# What does this helical target ask of a binder? Questions and answers from one design run

The target is a DUF1844 domain-containing protein from Verrucomicrobiota, a member of a family named for its unknown function. The sequence shown may be one domain of it.

Target sequence: MAEVQKDTIGSREDTLRFLDLVGLFSTQGMMALGKLANPATGKAEKNLAAAQLFIDMLDMLERKTRNNLTADEAKVLRSALTDLRLMFVEESKASTEPSKSEAQETGTNETKVRFQKKYD

The site lies mostly on the target's helices, with a loop along one side. Its greasy surface includes L16, L19, V22, M30, V76 and M87 on helices and L36, A37 and P39 in the loop. Charged residues are mixed in: R12, D20, D72, K75 and E90. A partner therefore meets both oily patches and charges of either sign.

The binder is a minibinder of 64 residues: two helices joined by a long, acidic loop.

Starting design: MSKAEILKIFARFYFEIFSIALDFIKNDDDDDDDDDDDDEIILRFVDRFAKRFKQQVKLVLAVQ

The two are predicted to dock like this:
């Protein structure tokens, strides 16, 4: 019944672009969870509000692309969400503990991300 | 969560992406001659993903 016409190079290129986008948002979420040092500052800073925003964006992306993703795309996106949600829960528990070393009280929760991607 | 566990998560994520991209190349290998440009585009993505994975590993290890 349905034609297999999504295997053109444009469709494959879009698959790779989609996975790239998922990876970029996952990176932002991980950085906001304090799991990656910010390459612009060299420091890891936890910002749970920002982490939640990136998770929410990926969650919205999954809902709006449901039924339009290849199996590979859906698997990668859902795996990324599962990992981010687990880390978010862990960091939320750590954030409720009294700890001065988490820098939750710095007044600079916004970290500028400076990973400039050169156009190809 | 430990750095080792985070690196395992990154490795799984990027190896799935590498597998997907390399499957695109393998499925195009025995075509006529008009697939060389397609393989080059896919290989550019693979190179970008590999560079990003290496950078992400460095950033995980840089966390104090």
């Amino acid at each position: 019944m349905a034609e297999v016409q999504k295997d053109t190079i444009g469709s494959r290129e879009d698959t790779l672009r989609f996975l790239d986008l998922v990876g970029l948002f996952s990176t932002q979420g991980m950085m906001a969870l304090g799991k990656l040092a910010n390459p612009a500052t060299g420091k890891a800073e936890k910002n749970l509000a920002a982490a939640q925003l990136f998770i929410d964006m990926l969650d919205m992306l999954e809902r709006k692309t449901r039924n339009n993703l290849t199996a590979d795309e859906a698997k990668v996106l859902r795996s990324a969400l599962t990992d981010l949600r687990l880390m978010f829960v862990e960091e939320s528990k750590a954030s409720t503990e009294p700890s001065k070393s988490e820098a939750q009280e710095t007044g600079t929760n916004e970290t500028k991300v400076r990973f400039q991607k050169k156009y190809d | 969560m430990s750095k080792a566990e985070i690196l395992k998560i990154f490795a799984r994520f990027y190896f799935e992406i590498f597998s997907i991209a390399l499957d695109f190349i393998k499925n195009d290998d025995d075509d006529d001659d008009d697939d060389d440009d397609d393989d080059e585009i896919i290989l550019r993505f693979v190179d970008r993903f590999a560079k990003r994975f290496k950078q992400q590993v460095k950033l995980v290890l840089a966390v104090q």

In the starting model, the binder's helix 1 lays I9, F10, F13, I17, I20 and F24 along the target. Helix 2 brings F45, F49, L59 and V60, plus two positive residues, R48 and R52, which both form salt bridges with the target's D20. Each round below makes one mutation in the baseline, meaning the best design so far. A mutation that improves the prediction is carried forward; any other is dropped. All the structures here, and all the verdicts on binding, come from a prediction model and not from any laboratory test.

## Round 1: F24->V

What happens when F24, on the binder's helix 1, gives up its large aromatic ring for the small, branched side chain of V?

The mutant is less likely to bind, by the model, so F24 stays in the baseline. F24 rests against the target's R12, T15 and L16, whereas V24 reaches only R12. Elsewhere, the binder's I42 also loses its contact with the target's I9. A likely reason is size: V is too short to cover the patch that F fills.

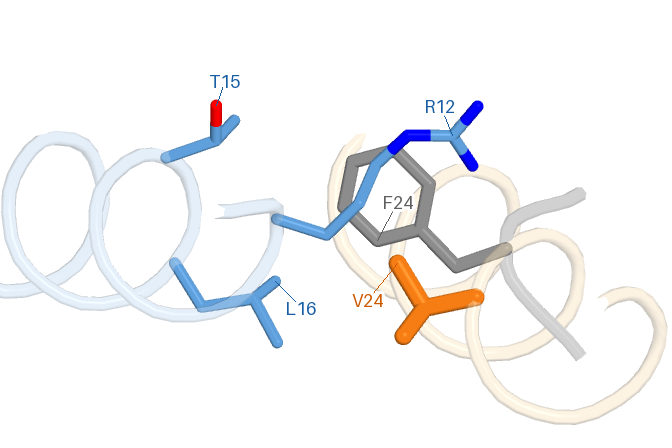
The F24->V mutation, with the old side chain in gray, the new one in orange and the target's R12, T15 and L16 in blue. Here and below, any dashes link polar atoms that lie close in one sampled model; the description keeps to bonds found in a majority of the models.

## Round 2: I6->V

I6 sits near the start of the binder's helix 1. Does trimming it to V, which is one carbon smaller and just as greasy, matter?

By the model, the mutant is about as likely to bind as the baseline, which keeps I6. Both side chains lie against the target's K35, and the binder's I9 picks up a contact with the target's M87. The change in size is small and the character is the same, which probably explains why so little happens.

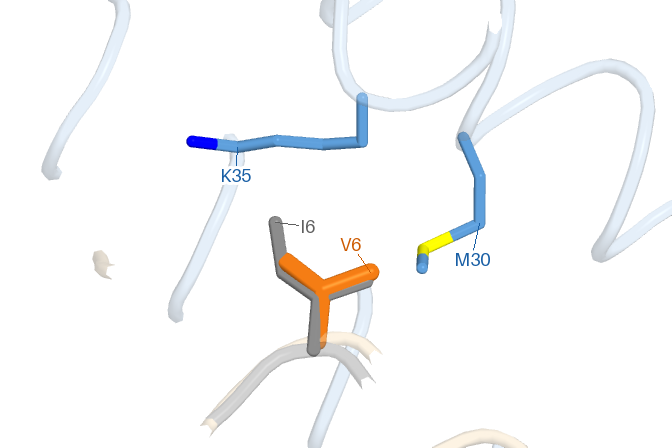
The I6->V mutation beside the target's M30 and K35.

## Round 3: Q56->N

On the binder's helix 2, Q56 becomes N, which has the same amide group on a shorter arm. Does the shorter arm help or hurt?

It helps: the mutant is more likely to bind, by the model, and N56 joins the baseline. Q56 hydrogen-bonds to the target's T27 and also packs against it. N56 keeps the hydrogen bond but packs against the target's L36 instead. The binder's I9 gains a contact with the target's M87 as well. These shifts are modest, and the contacts alone don't settle why the prediction improves.

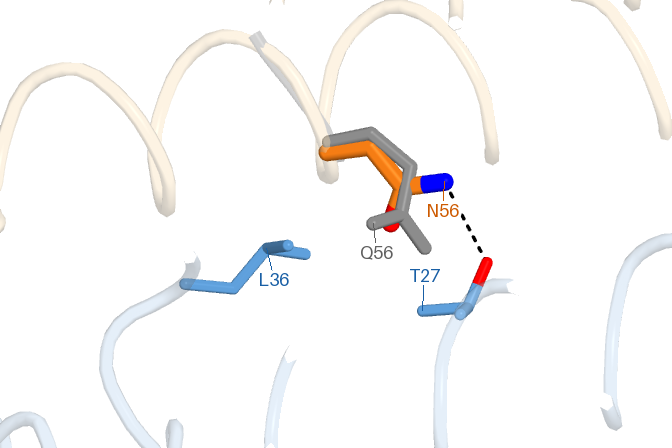
The Q56->N mutation with the target's T27 and L36.

## Round 4: F49->N

F49 lies on the binder's helix 2. What if this big aromatic residue becomes the small, polar N?

With N49 the design is more likely to bind, by the model, and the mutation is carried forward alongside N56. F49 packs against the target's L16 and D20; N49 gives up that packing and hydrogen-bonds to D20. Around it, the binder's F45 swaps the target's R17 for L19 and D20, I17 gains V76, and I42 loses L16. A plausible reason is polarity: N can pair with the charged D20, while a phenyl ring cannot satisfy that charge in the same way.

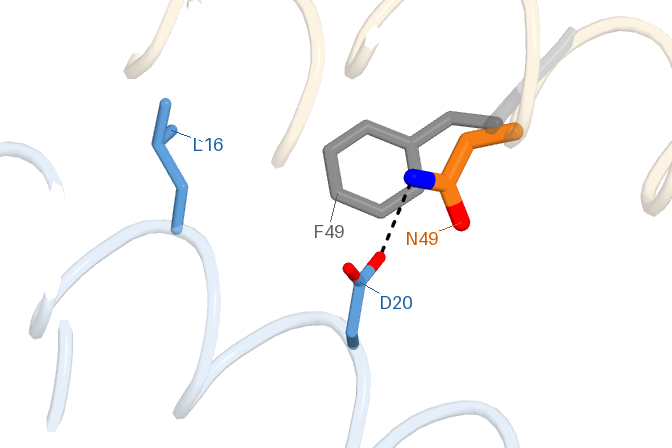
The F49->N mutation with the target's L16 and D20.

## Round 5: N27->D

N27 sits in the binder's loop, just after helix 1. Does giving it a negative charge pay off?

The model sees no real difference: the mutant is about as likely to bind, and N27 remains. N27 only grazes the target's R12, while D27 forms a salt bridge with it. Opposite charges make that pairing sensible, yet it brings no predicted gain. Perhaps one more charge adds little beside a loop that is already strongly acidic.

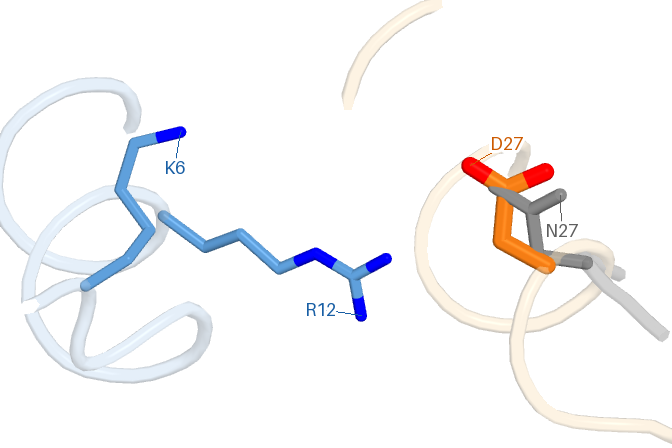
The N27->D mutation near the target's K6 and R12.

## Round 6: I41->F

I41 is near the start of the binder's helix 2. Can a larger, aromatic side chain do more there?

It makes more contacts, but the mutant is only about as likely to bind, by the model, and the baseline keeps I41. I41 touches the target's E13; F41 touches E13, L16 and R17. The wider reach fits the larger ring. Why it earns nothing is not clear from the contacts, and it is a useful reminder that more contacts need not mean a better prediction.

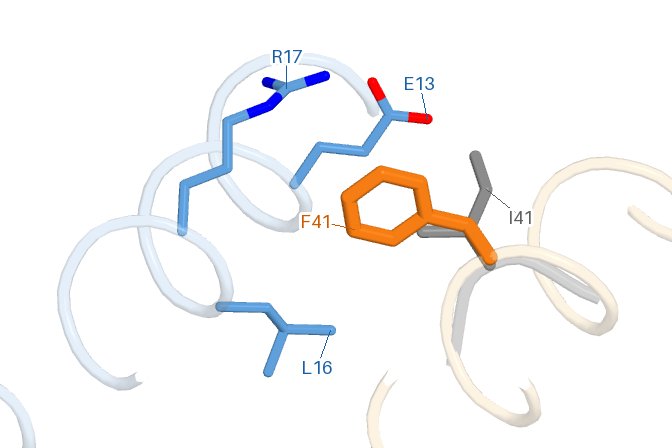
The I41->F mutation with the target's E13, L16 and R17.

## Round 7: D29->N

D29 belongs to the run of acidic residues in the binder's loop. Does removing its charge, while keeping nearly the same shape, change anything?

Neither better nor worse: the mutant is about as likely to bind, by the model, and D29 stays. Neither D29 nor N29 holds a lasting contact with the target. With nothing to touch, a small change in polarity probably has little to act on.

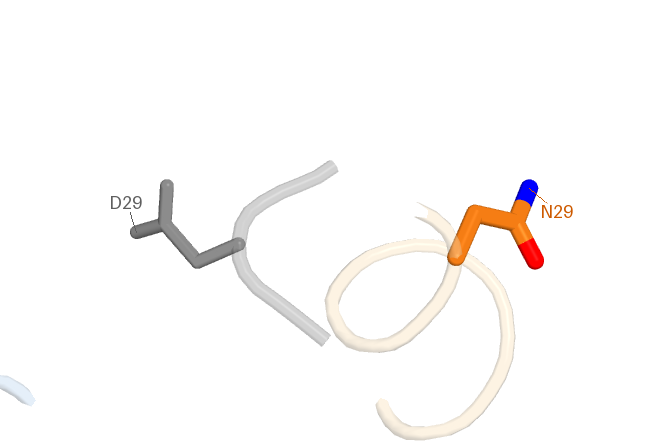
The D29->N mutation, with the old binder laid onto the new pose and no target residue close enough to be drawn.

## Round 8: F24->L

Back at position 24 on helix 1, F is now swapped for L, which is greasy and flexible, and larger than V. Is that enough?

The mutant is about as likely to bind, by the model, so there is no cause to replace F24. L24 keeps contact with the target's R12 and L16 and loses only T15, while the binder's I9 lets go of the target's M87. Compared with V24, which keeps R12 alone, L24 covers more of the patch. That suggests this position needs enough greasy bulk to reach L16, but not necessarily a ring.

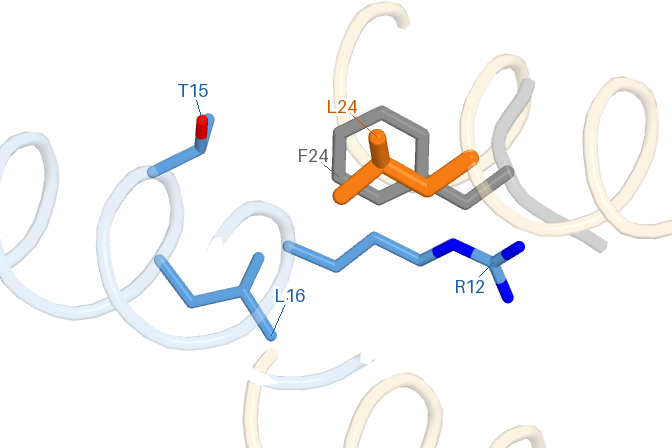
The F24->L mutation with the target's R12, T15 and L16.

## Round 9: N49->K

Position 49 on helix 2 now holds N. Would the long, positively charged K be a stronger partner for an acidic neighbor?

No: the mutant is far less likely to bind, by the model, and N49 is kept. K49 does form a salt bridge with the target's D20 in place of N49's hydrogen bond. But the binder's R48 loses its own salt bridge with D20, I17 loses V76, and F45 loses L19. A reasonable inference is that the positive charges compete: D20 is already served by R48 and R52, and a third positive residue displaces one instead of adding to them.

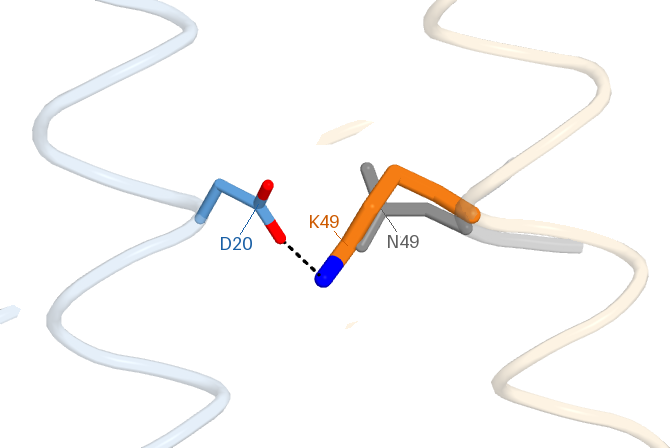
The N49->K mutation with the target's D20.

## Round 10: N27->G

Position 27, in the loop after helix 1, loses its side chain altogether when N becomes G. Is anything missed?

Apparently not, since the mutant is about as likely to bind, by the model. The baseline still carries N27. N27 only skims the target's R12, and G27 has no lasting contact at all. Together with D27, which gains a salt bridge to no effect, this suggests that contact with R12 from this position counts for little.

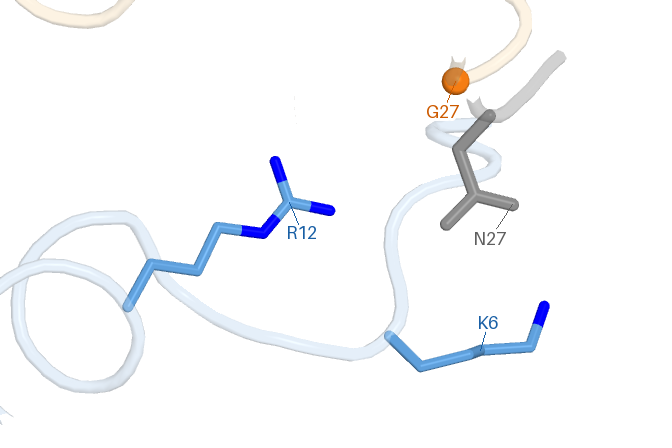
The N27->G mutation near the target's K6 and R12.

## Round 11: E5->R

E5, early in the binder's helix 1, has its charge reversed. Does a positive side chain find a use here?

It finds a partner but no advantage: the mutant is about as likely to bind, by the model, and E5 is retained. E5 has no lasting contact with the target, while R5 forms a salt bridge with the target's E90. The pairing of opposite charges is sound chemistry, but the contacts don't show why it fails to lift the prediction.

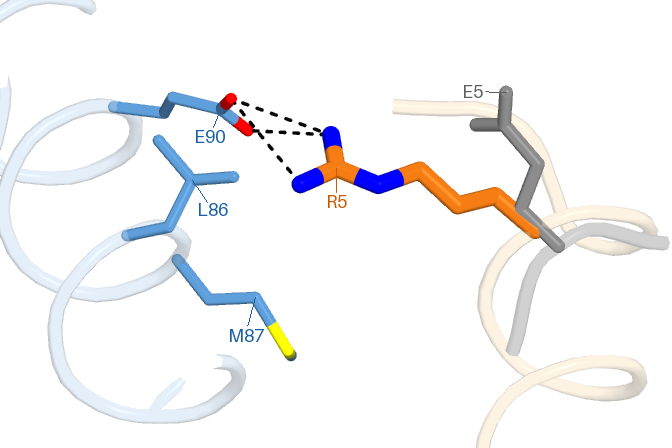
The E5->R mutation with the target's L86, M87 and E90.

## Round 12: E16->Y

E16 is in the middle of the binder's helix 1. What if its negative charge gives way to a large aromatic side chain with a hydroxyl group?

The result is level: the mutant is about as likely to bind, by the model, and E16 keeps its place. E16 packs against the target's K75 and V76 and forms a salt bridge with K75. Y16 loses the salt bridge but still packs on both, adds packing on D72, and hydrogen-bonds to D72. The binder's I17 loses V76. Gains and losses may roughly cancel.

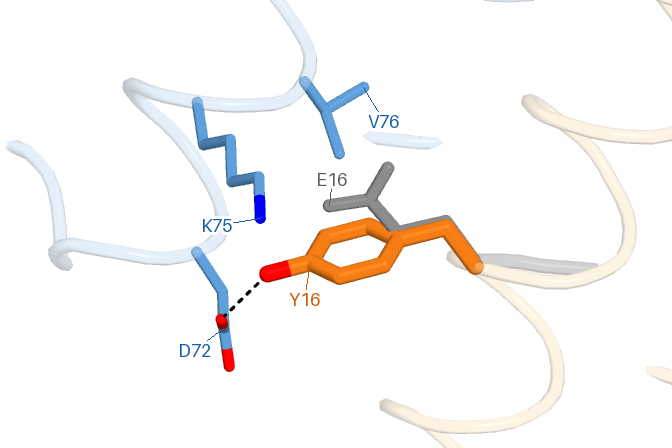
The E16->Y mutation with the target's D72, K75 and V76.

## Round 13: F10->L

F10, on the binder's helix 1, is replaced by L, which is greasy but has no ring. Does the ring matter?

Not measurably to the model, which rates the mutant about as likely to bind; F10 stays. F10 packs against the target's M30 and L36, and L10 holds only M30. The binder's I9 also loses M87. The remaining greasy contact may be enough to keep the prediction level.

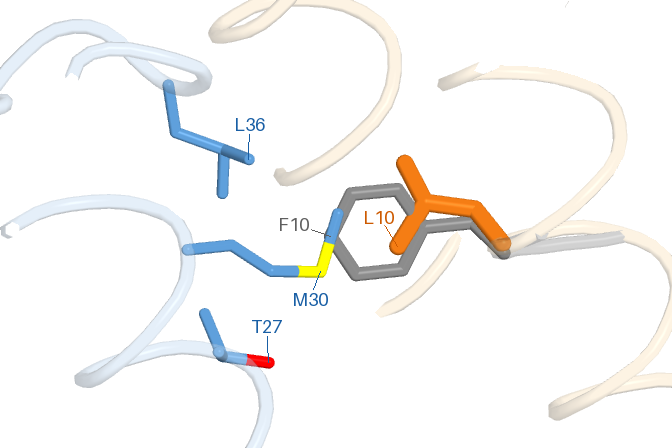
The F10->L mutation with the target's T27, M30 and L36.

## Round 14: A62->L

A62 is close to the end of the binder's helix 2. Can a bigger greasy side chain fill space there?

It hardly does, and the mutant is about as likely to bind, by the model, leaving A62 in the baseline. A62 just brushes the target's A37; L62 brushes A37 and G42. The added bulk finds no firm contact, which fits the flat outcome.

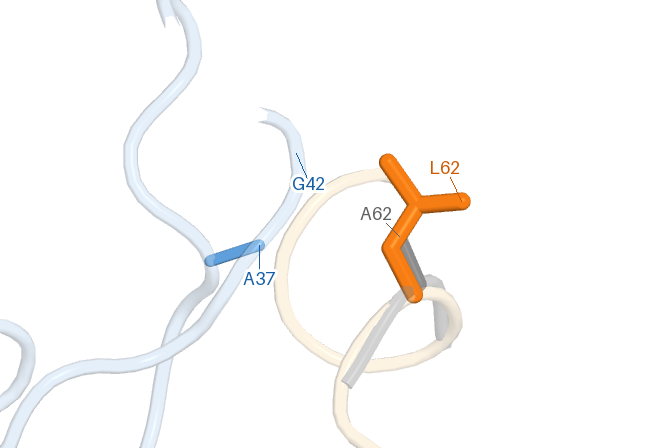
The A62->L mutation near the target's A37 and G42.

## Round 15: E16->A

Position 16 on helix 1 is now cut back to A, losing both its charge and most of its length. How much does the interface depend on E16?

Less than its contacts imply: the mutant is about as likely to bind, by the model, though E16 is still the residue carried on. E16's salt bridge with the target's K75 disappears, as does its packing there, and A16 only grazes V76. Since Y16 also matches the baseline without that salt bridge, the bridge seems dispensable.

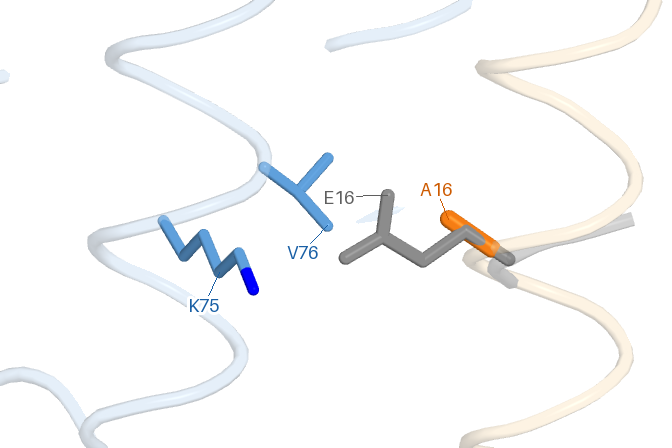
The E16->A mutation with the target's K75 and V76.

## Round 16: I17->V

I17, on the binder's helix 1, becomes the slightly smaller V. Is the lost carbon noticed?

The prediction doesn't move: the mutant is about as likely to bind, by the model, and I17 remains. I17 packs against the target's L19 and V76, while V17 keeps only L19. The side chain stays greasy and nearly as large, which is probably why the loss is tolerated.

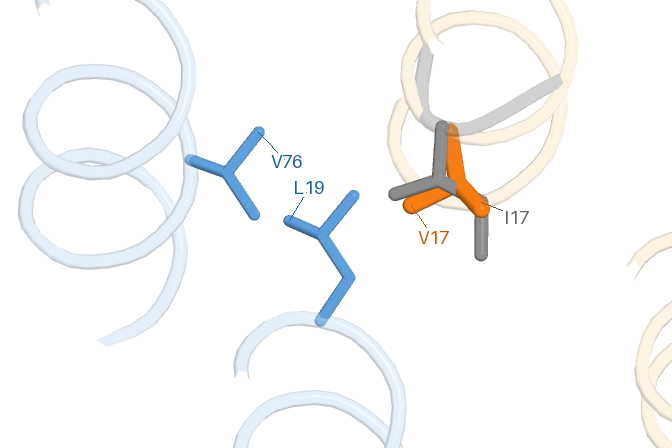
The I17->V mutation with the target's L19 and V76.

## Round 17: L59->Q

L59 lies on the binder's helix 2, facing the target's loop. What follows when this greasy residue turns polar?

Surprisingly little: the mutant is about as likely to bind, by the model, and L59 is kept. L59 packs against the target's L36, A37 and P39, and its backbone hydrogen-bonds to the backbone of A37. Q59 keeps that backbone bond and the packing on L36, and its side chain adds a hydrogen bond to A37's backbone. It loses packing on A37 and P39. Elsewhere, I9 loses M87, I17 loses V76, and N56 loses its hydrogen bond to T27. The new bond may offset some of these losses.

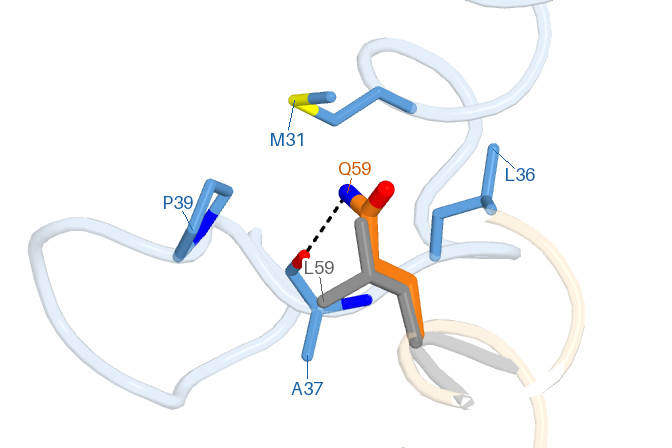
The L59->Q mutation with the target's M31, L36, A37 and P39.

## Round 18: D29->E

At position 29 in the acidic loop, D becomes E, with the same charge on a longer arm. Does the extra reach find the target?

It doesn't, and the mutant is about as likely to bind, by the model, so D29 stays. Neither D29 nor E29 has a lasting contact with the target. N29 gives the same level result, so neither charge nor length seems to matter much here.

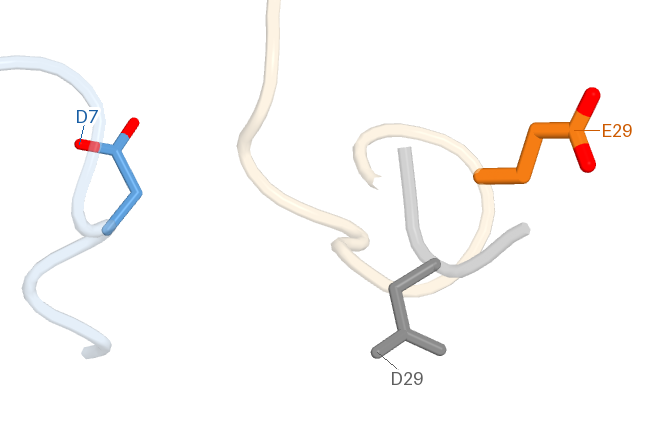
The D29->E mutation near the target's D7.

## What does this target want from a binder?

The best design is the starting one with two mutations, Q56->N and F49->N. It is far more likely to bind than the start, by the model.

Final design: MSKAEILKIFARFYFEIFSIALDFIKNDDDDDDDDDDDDEIILRFVDRNAKRFKQNVKLVLAVQ

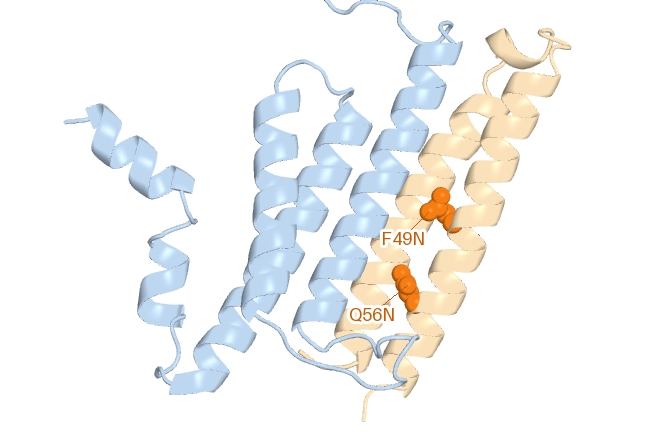
The whole final complex, with the target in pale blue, the binder in pale orange and the side chains that differ from the start as orange spheres.

The predictions favor a greasy face on helix 1. Position 24 should be large enough to reach the target's L16: F and L serve about equally, while V falls short. Positions 6, 10 and 17 also carry greasy contacts, but accept the modest trims tried there. F13 and I20 face the target too, though no round tests them.

On helix 2, the clearest lesson concerns the target's D20. Beside R48 and R52, the predictions favor a small, polar, uncharged N at position 49 over the greasy F, and strongly disfavor another positive charge. At position 56, N is favored over Q, although the contacts leave the reason open. Near the target's L36 and A37, position 59 tolerates either L or Q, with its backbone bond to A37 kept in both.

Other positions look forgiving. E, Y and A do equally well at 16, and the changes tried at 5, 27, 29, 41 and 62 leave the prediction level. So the advice is to avoid shrinking position 24 to V, to avoid crowding D20 with positive charge, and not to assume that an added salt bridge or a few more contacts will help. Each level result comes from a single mutation, so combining several of them remains untested.